# Editing a minibinder against an Avibacterium transmembrane protein

The target is a transmembrane protein from Avibacterium, or possibly one domain of it. Its binding site spans several strands and their loops, mixing basic, polar and hydrophobic side chains.

Target sequence: MLLKRPIEKYFFPLMIMMPLFLVYIHYSGMRSKERNIEKANHIISILKSEFGELQNKKYGNAVHSSYSLWFEDSIKNYEKKLTSLGFRKVNNIYCYDKSSIQVIRSKNDGVFFLYYVKDERCN

Starting binder, 68 residues: GPDMEVDLIPAIDDDGNDYYILEATAPSDQAARVRLSEDADEENIERAIAISEYILENDLPGFGYTIN

Predicted starting complex, target first:
């Protein structure tokens, strides 16, 4: 009977706590995604004032912590435009708070950005 | 593999060198991006497509990959 007592003592609490822990993890991931989307929408709205309408938006992972963004206007003077919007240049990227934008100098029309909600290079 | 759209985006780096970005997009608008050199051959493009398909099928982070 001692073998069943240790198993029952620890196994049943784990059986109850595991579903609750899984629900907590799922909810936490949903909140992180929502926060990332909100931050991305804010950056997109700021970028629209200098780069025009957003033509395409694609996300890079399930929690939406990175985005590929395509704006309709010209890449001309993109450094001055980003700086005027409050971005600061750090090496080859542009930081806004802890977020980053990498400018992709495409031969295609428009302005292409790679956005990360959190970038260690922007600390 | 997943039903995905593949785009090849010609780009120029900071030194003025040409390169390509292969961007694969799932119907959900999730994307995988692979950087390719200007002289990438058909095998490298096929590898970039295969890697992109794997990334999208498994919901892996899609950005920051390079094939030389």
């Amino acid at each position: 009977m001692l073998l069943k007592r240790p198993i029952e003592k620890y196994f049943f609490p784990l059986m109850i706590m595991m579903p609750l822990f899984l629900v907590y993890i799922h909810y936490s991931g949903m909140r992180s995604k929502e926060r990332n989307i909100e931050k991305a929408n804010h950056i997109i709205s700021i970028l629209k004032s200098e780069f025009g309408e957003l033509q395409n938006k694609k996300y890079g992972n399930a929690v939406h912590s990175s985005y590929s963004l395509w704006f309709e206007d010209s890449i001309k003077n993109y450094e001055k435009k980003l700086t005027s919007l409050g971005f600061r240049k750090v090496n080859n990227i542009y930081c806004y708070d802890k977020s980053s934008i990498q400018v992709i100098r495409s031969k295609n029309d428009g302005v292409f950005f790679l956005y990360y909600v959190k970038d260690e290079r922007c600390n | 593999g997943p039903d995905m759209e593949v785009d090849l985006i010609p780009a120029i780096d900071d030194d003025g060198n040409d390169y390509y970005i292969l961007e694969a997009t799932a119907p959900s608008d999730q994307a995988a991006r692979v950087r390719l050199s200007e002289d990438a051959d058909e095998e490298n493009i096929e590898r970039a497509i295969a890697i992109s398909e794997y990334i999208l099928e498994n919901d892996l982070p899609g950005f920051g990959y390079t094939i030389n």

The binder's first strand makes backbone hydrogen bonds with target R105 and K107, and its third strand does so with target Y59. Acidic binder residues meet target K58 and K107, while binder F63 reaches from a loop to a patch around target L114 and Y116.

All structures and outcomes here are computed, not measured, with each effect drawn from a comparison of predicted interfaces. Each trial edits the baseline, the best design so far.

## Trial 1: D14P/A31G

D14P/A31G is computed to be strongly unfavorable. In the baseline, binder A31 rests against target K58 and bonds to the Y59 backbone, while binder loop residue D14 grazes target N92 and R105. The variant cannot be placed reliably. Glycine may loosen the third strand, or proline may distort the loop.

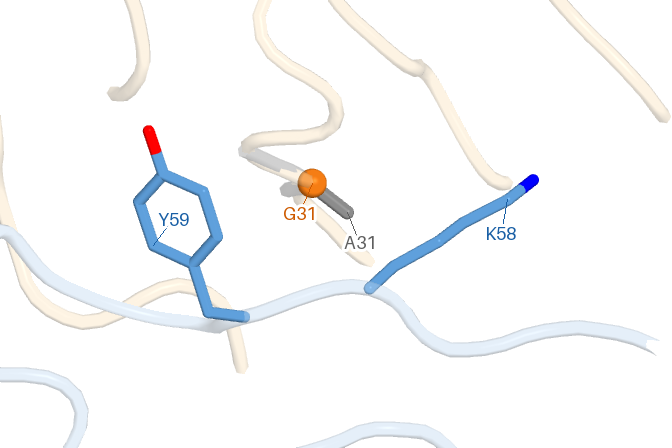
A31G laid onto the baseline pose, with the old side chain gray, the new one orange, and target K58 and Y59 blue. In every panel, a dashed line is a polar contact in that particular model; the discussion ignores those that don't recur across predictions.

## Trial 2: D13Y/R33W

The pair D13Y/R33W is computed to be highly unfavorable. Binder R33 originally hydrogen-bonds to target S68, and binder D13 lightly meets target R105. With no dependable arrangement for the variant, poor accommodation of either bulky ring is only a guess.

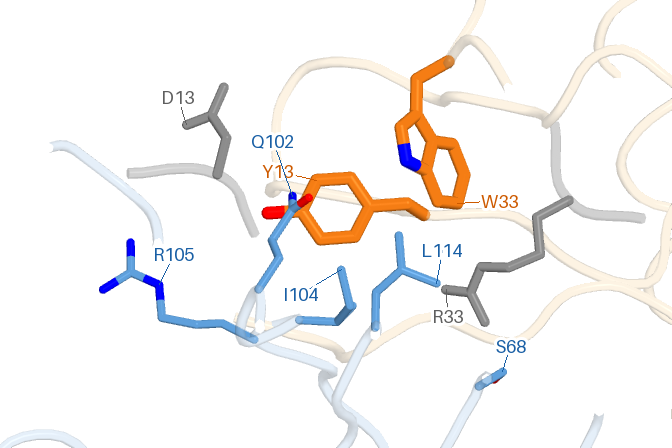
R33W and D13Y laid onto the baseline pose, near target S68, R105 and L114.

## Trial 3: Y19F/F63Y

For Y19F/F63Y, the computed effect is strongly unfavorable. Binder Y19 only brushes target I104, but binder F63 nestles among target G60, S66, Y67, S68, L114 and Y116. An added hydroxyl may fit poorly there, although the variant's placement is uncertain and neither edit is isolated.

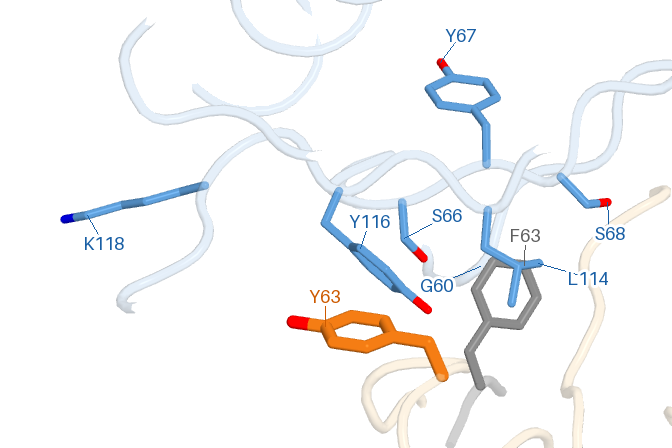
F63Y with target S66, Y67, S68, L114 and Y116.

## Trial 4: Q30R/R33Y

Q30R/R33Y is computed to be strongly favorable and becomes the baseline. On the third strand, binder R30 keeps glutamine's contact with target Y59, extends to G60 and N61, and hydrogen-bonds to the G60 backbone. Binder Y33 preserves the hydrogen bond to target S68 and adds packing against S68 and F112.

Tyrosine plausibly suits this mixed surface by offering both a ring and a hydroxyl, though either edit could drive the gain. It comes despite a lost salt bridge from binder D7 to target K58 and lost hydrogen bonds from binder P10 and E23.

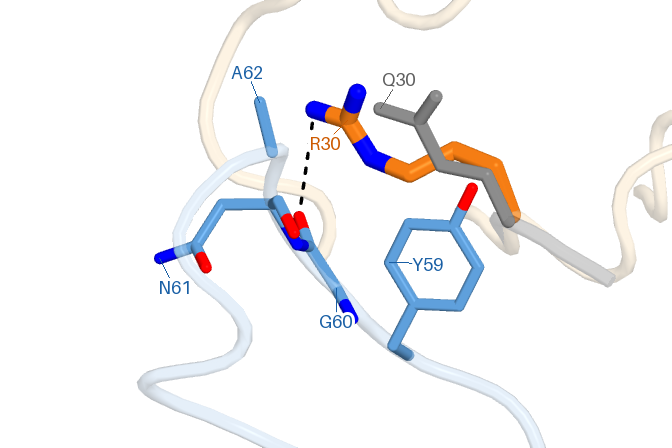
Q30R with target Y59, G60, N61 and A62.

## Trial 5: P10G/Y19V

Against this baseline, P10G/Y19V is computed to be very unfavorable. Binder G10 keeps the backbone bond to target K107 but loses proline's packing there, and binder V19 gives up a light touch on target I104. Glycine's flexibility may also unsettle the first strand.

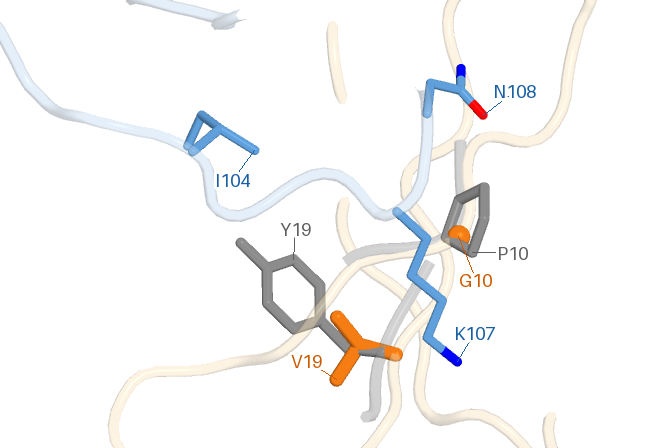
P10G and Y19V with target I104, K107 and N108.

## Trial 6: A31M/D59I

A large unfavorable change is computed for A31M/D59I. Binder A31 sits against target K58, whereas binder loop residue D59 only skims target A62. Methionine may be too long for alanine's space, but no trustworthy complex emerges to check this.

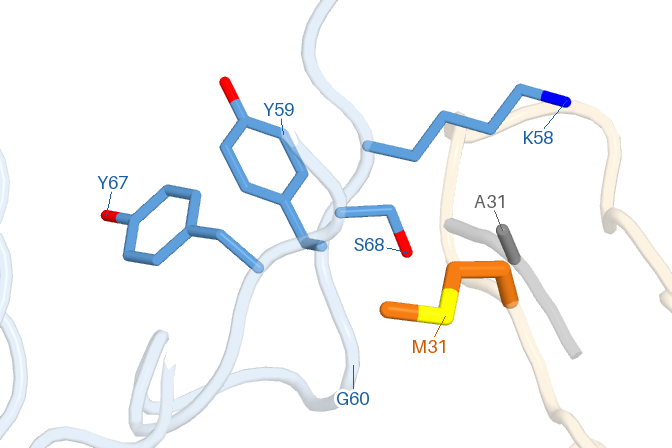
A31M with target K58, Y59, Y67 and S68.

## Trial 7: D13A/I21V

D13A/I21V is computed to be unfavorable. Binder A13 loses a backbone-mediated hydrogen bond with target R105, and the shorter V21 on the binder's second strand scarcely reaches target I104. Binder G62 and F63 also lose their hold on target G60. New packing elsewhere apparently fails to compensate.

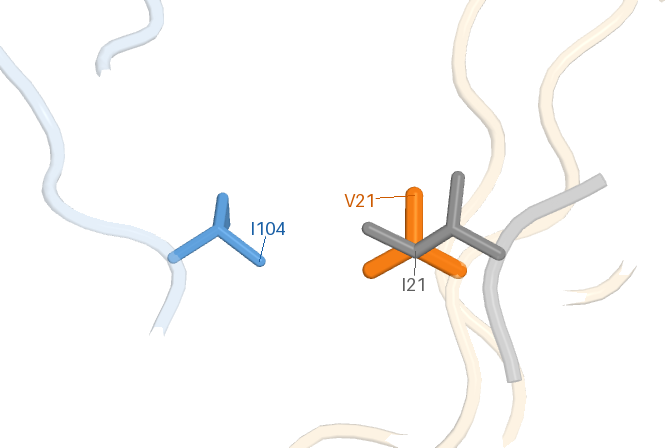
I21V beside target I104.

## Trial 8: S28I/D29L

Together, S28I/D29L are computed to be strongly unfavorable. Binder I28 lacks serine's hydrogen bond to target Y59, while binder L29 keeps its backbone bond to that residue and leans on target K58. Elsewhere, binder G62 and F63 release target G60, so the added hydrophobic contact may come with poorer overall seating.

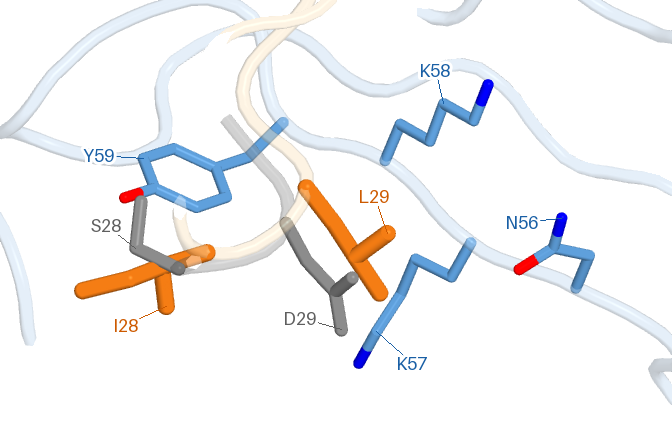
D29L and S28I with target K58 and Y59.

## Trial 9: A11D/D29V

The computed outcome of A11D/D29V is highly unfavorable. In the baseline, binder A11 lies lightly along target I104 through K107, and binder D29 pairs with the backbone of target Y59. The variant finds no convincing position. A charge beside paired backbones may be costly to strip of water, even near basic residues.

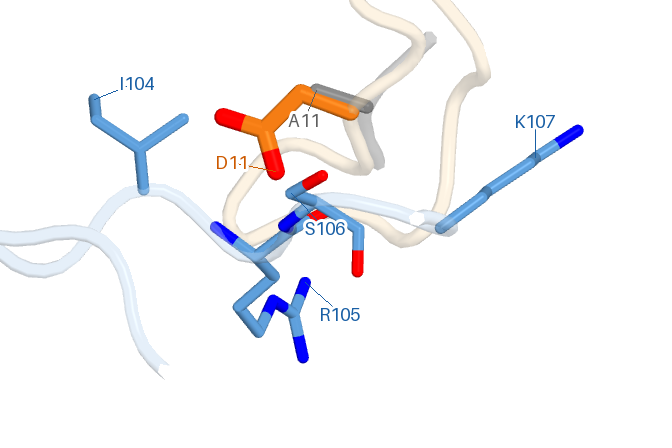
A11D laid onto the baseline pose, beside target I104, R105, S106 and K107.

## Trial 10: I21V/F63W

I21V/F63W is computed to be unfavorable. This time binder V21 stays against target I104. Binder W63 contacts target L114, Y115 and Y116 but leaves G60 and S66 through S68, and binder G62 loses its backbone bond. The larger ring seems to shift the loop.

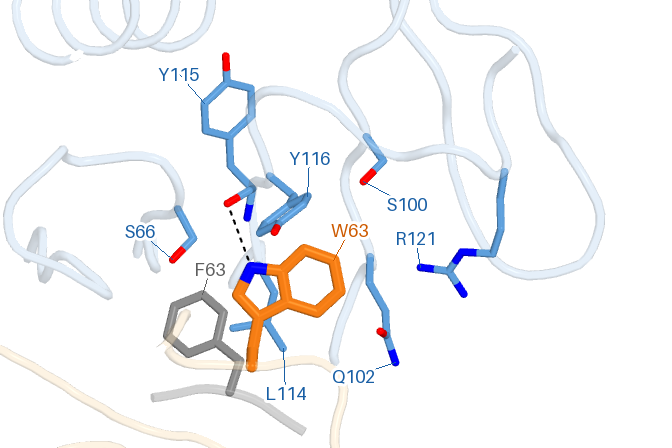
F63W with target S66, L114, Y115 and Y116.

## Trial 11: D13E/A31G

With D13E/A31G, the computed change is strongly unfavorable. Hydrogen bonds to target R105 and Y59 survive, but binder G31 has no methyl group to set against target K58, and packing on target G60 recedes. Both trials containing A31G fare badly, which suggests that alanine matters without isolating it.

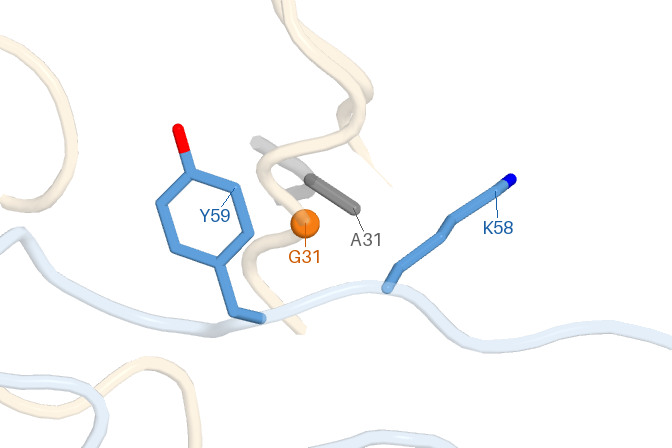
A31G with target K58 and Y59.

## Trial 12: P10Y/T25D

P10Y/T25D is computed to be unfavorable. Binder Y10 retains proline's contacts with target K107 and adds a hydrogen bond. Binder D25 trades threonine's hydrogen bond and packing at target K58 for a salt bridge, and binder E23 also loses packing there. A close fit around this lysine may be worth more than extra charge.

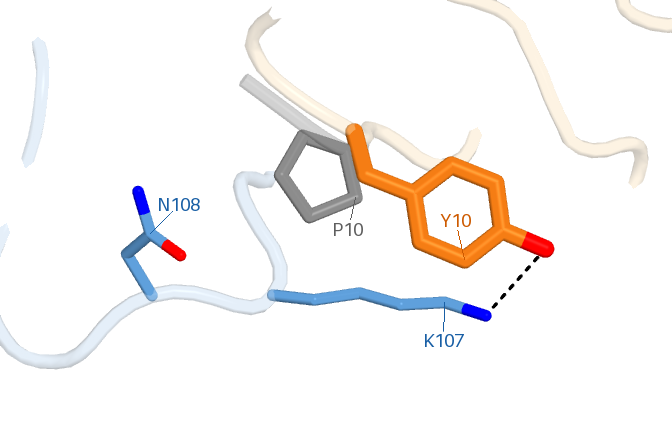
P10Y with target K107 and N108.

## Trial 13: I12R/F63H

The combination I12R/F63H is computed to be very unfavorable. Where binder I12 lies against target K107, arginine brings a like charge that probably repels it. Binder H63 hydrogen-bonds to target Y116 but loses contact with G60, Y67 and S68, covering less of the patch than phenylalanine.

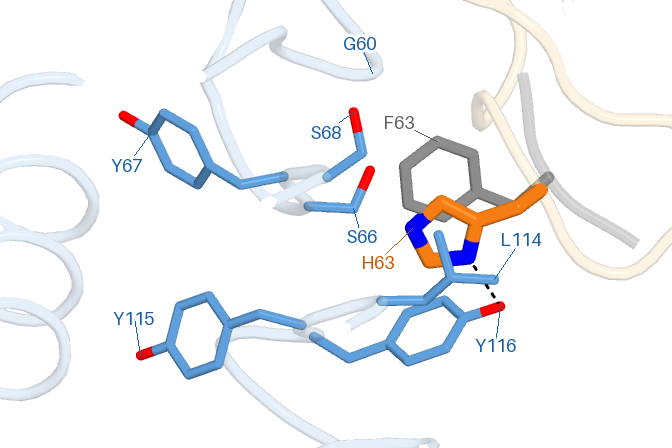
F63H with target G60, S66, Y67, S68, L114 and Y116.

## Trial 14: P2E/Y33F

P2E/Y33F is computed to be strongly unfavorable. Binder position 2 has no lasting target contact in either form. Binder F33 still lies against target S68 and F112 but cannot hydrogen-bond to S68, and binder R30 loses its bond to target G60. The missing hydroxyl is the likelier cause, though P2E could act indirectly.

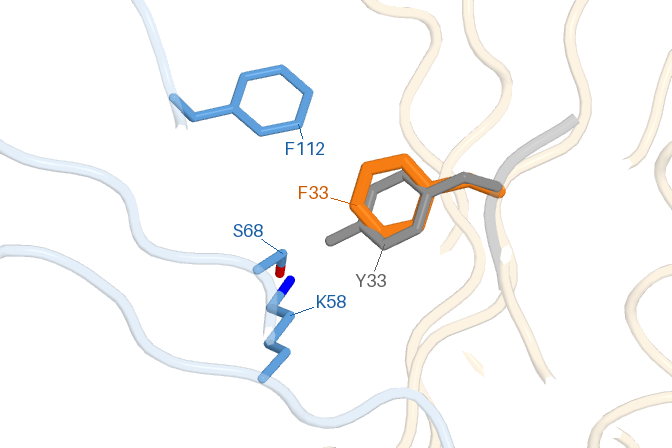
Y33F with target K58, S68 and F112.

## Trial 15: D13E/D18Q

An unfavorable effect is computed for D13E/D18Q. Binder E13 loses the hydrogen bond with target R105, and binder Q18 replaces a salt bridge to target K107 with a hydrogen bond and packing. This basic loop may prefer a charged partner.

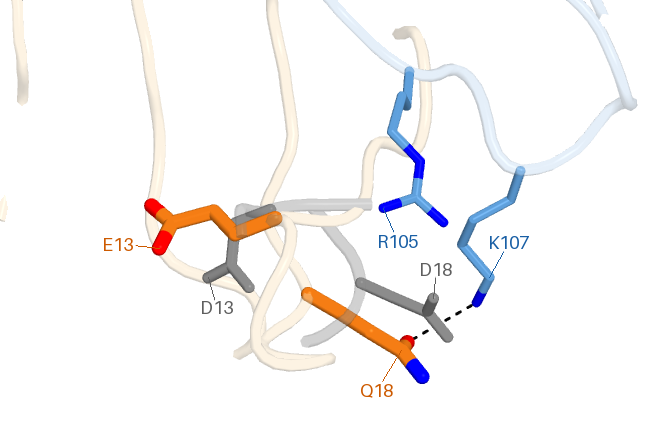
D18Q and D13E with target R105 and K107.

## Trial 16: S28D/V34I

S28D/V34I is computed to be favorable, and both edits join the baseline. Binder D28 loses serine's hydrogen bond to target Y59, while binder position 34 makes no persistent contact before or after. Binder D29 now lies against target Y59, binder R30 shifts from target Y59 and G60 toward A62, and binder D59 meets target N61. These mixed changes do not clearly explain the gain.

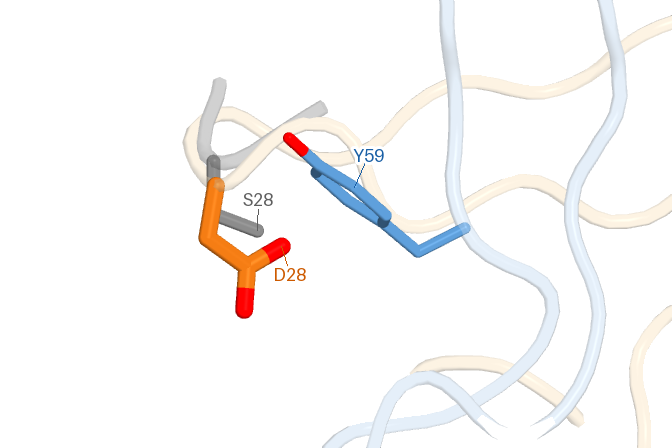
S28D beside target Y59.

## Trial 17: R30W/F63L

On the updated baseline, R30W/F63L is computed to be highly unfavorable. Binder W30 exchanges contact with target N61 for Y59. Binder L63 keeps target L114 and Y116 but abandons G60 and S66 through S68, and binder G62 loses its backbone bond. Leucine may lack the breadth to span this patch.

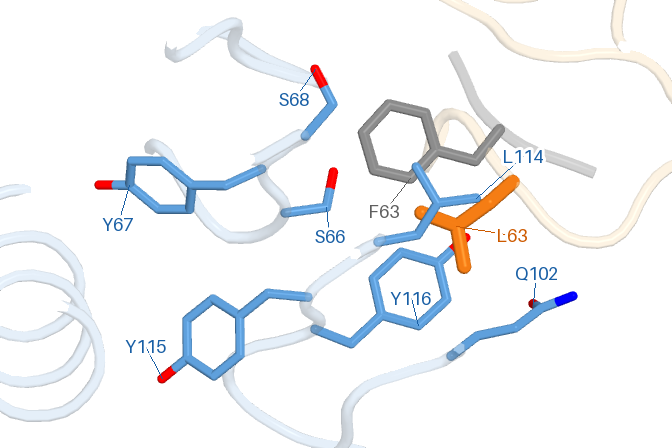
F63L with target S66, Y67, S68, L114 and Y116.

## Trial 18: Y33R/G62K

Y33R/G62K is computed to be strongly unfavorable. It removes the binder ring that meets target S68 and F112, and replaces the loop glycine bonded to target G60. No reliable complex is predicted. Since the starting binder does dock with R33, suspicion falls partly on G62K, which may crowd or strain the loop.

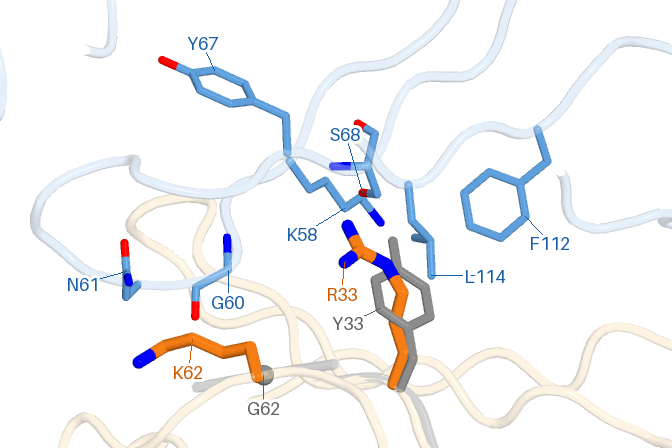
Y33R and G62K laid onto the baseline pose, near target G60, N61, S68 and F112.

## The resulting design: S28D/Q30R/R33Y/V34I

The best design carries the edits of trials 4 and 16. Relative to the start, they are computed to be strongly favorable, and the interface is predicted with confidence.

Final sequence: GPDMEVDLIPAIDDDGNDYYILEATAPDDRAAYIRLSEDADEENIERAIAISEYILENDLPGFGYTIN

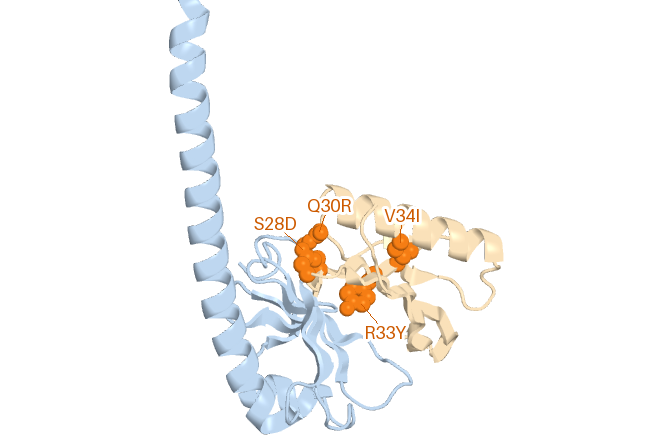
The final complex, with the target pale blue, the binder pale orange and side chains that differ from the start as orange spheres.

## What this target wants from a binder

Because edits come in pairs, preferences at single positions remain inferences. The predictions favor a frame of backbone hydrogen bonds: binder P10 and I12 with target K107 and R105, binder D29 and A31 with target Y59, and binder G62 with target G60.

On that frame, they favor two particular aromatics. Binder Y33 offers a hydroxyl to target S68 and a ring to F112, while binder F63 spans the patch from target G60 to Y116. Acidic binder residues D14, D18 and E23 complement target R105, K107 and K58, respectively. Compact binder T25 and A31 fit around target K58, and binder I21 gives target I104 a hydrophobic partner. Binder D28, R30 and I34 belong to favorable pairs, though their individual roles are unresolved.

The predictions disfavor designs with glycine in the binder's contacting strands, bulk at binder positions 31 or 62, a positive charge beside target K107, or any tested replacement of binder Y33 or F63. A new hydrogen bond or salt bridge does not by itself improve predicted binding when existing packing is lost along with it.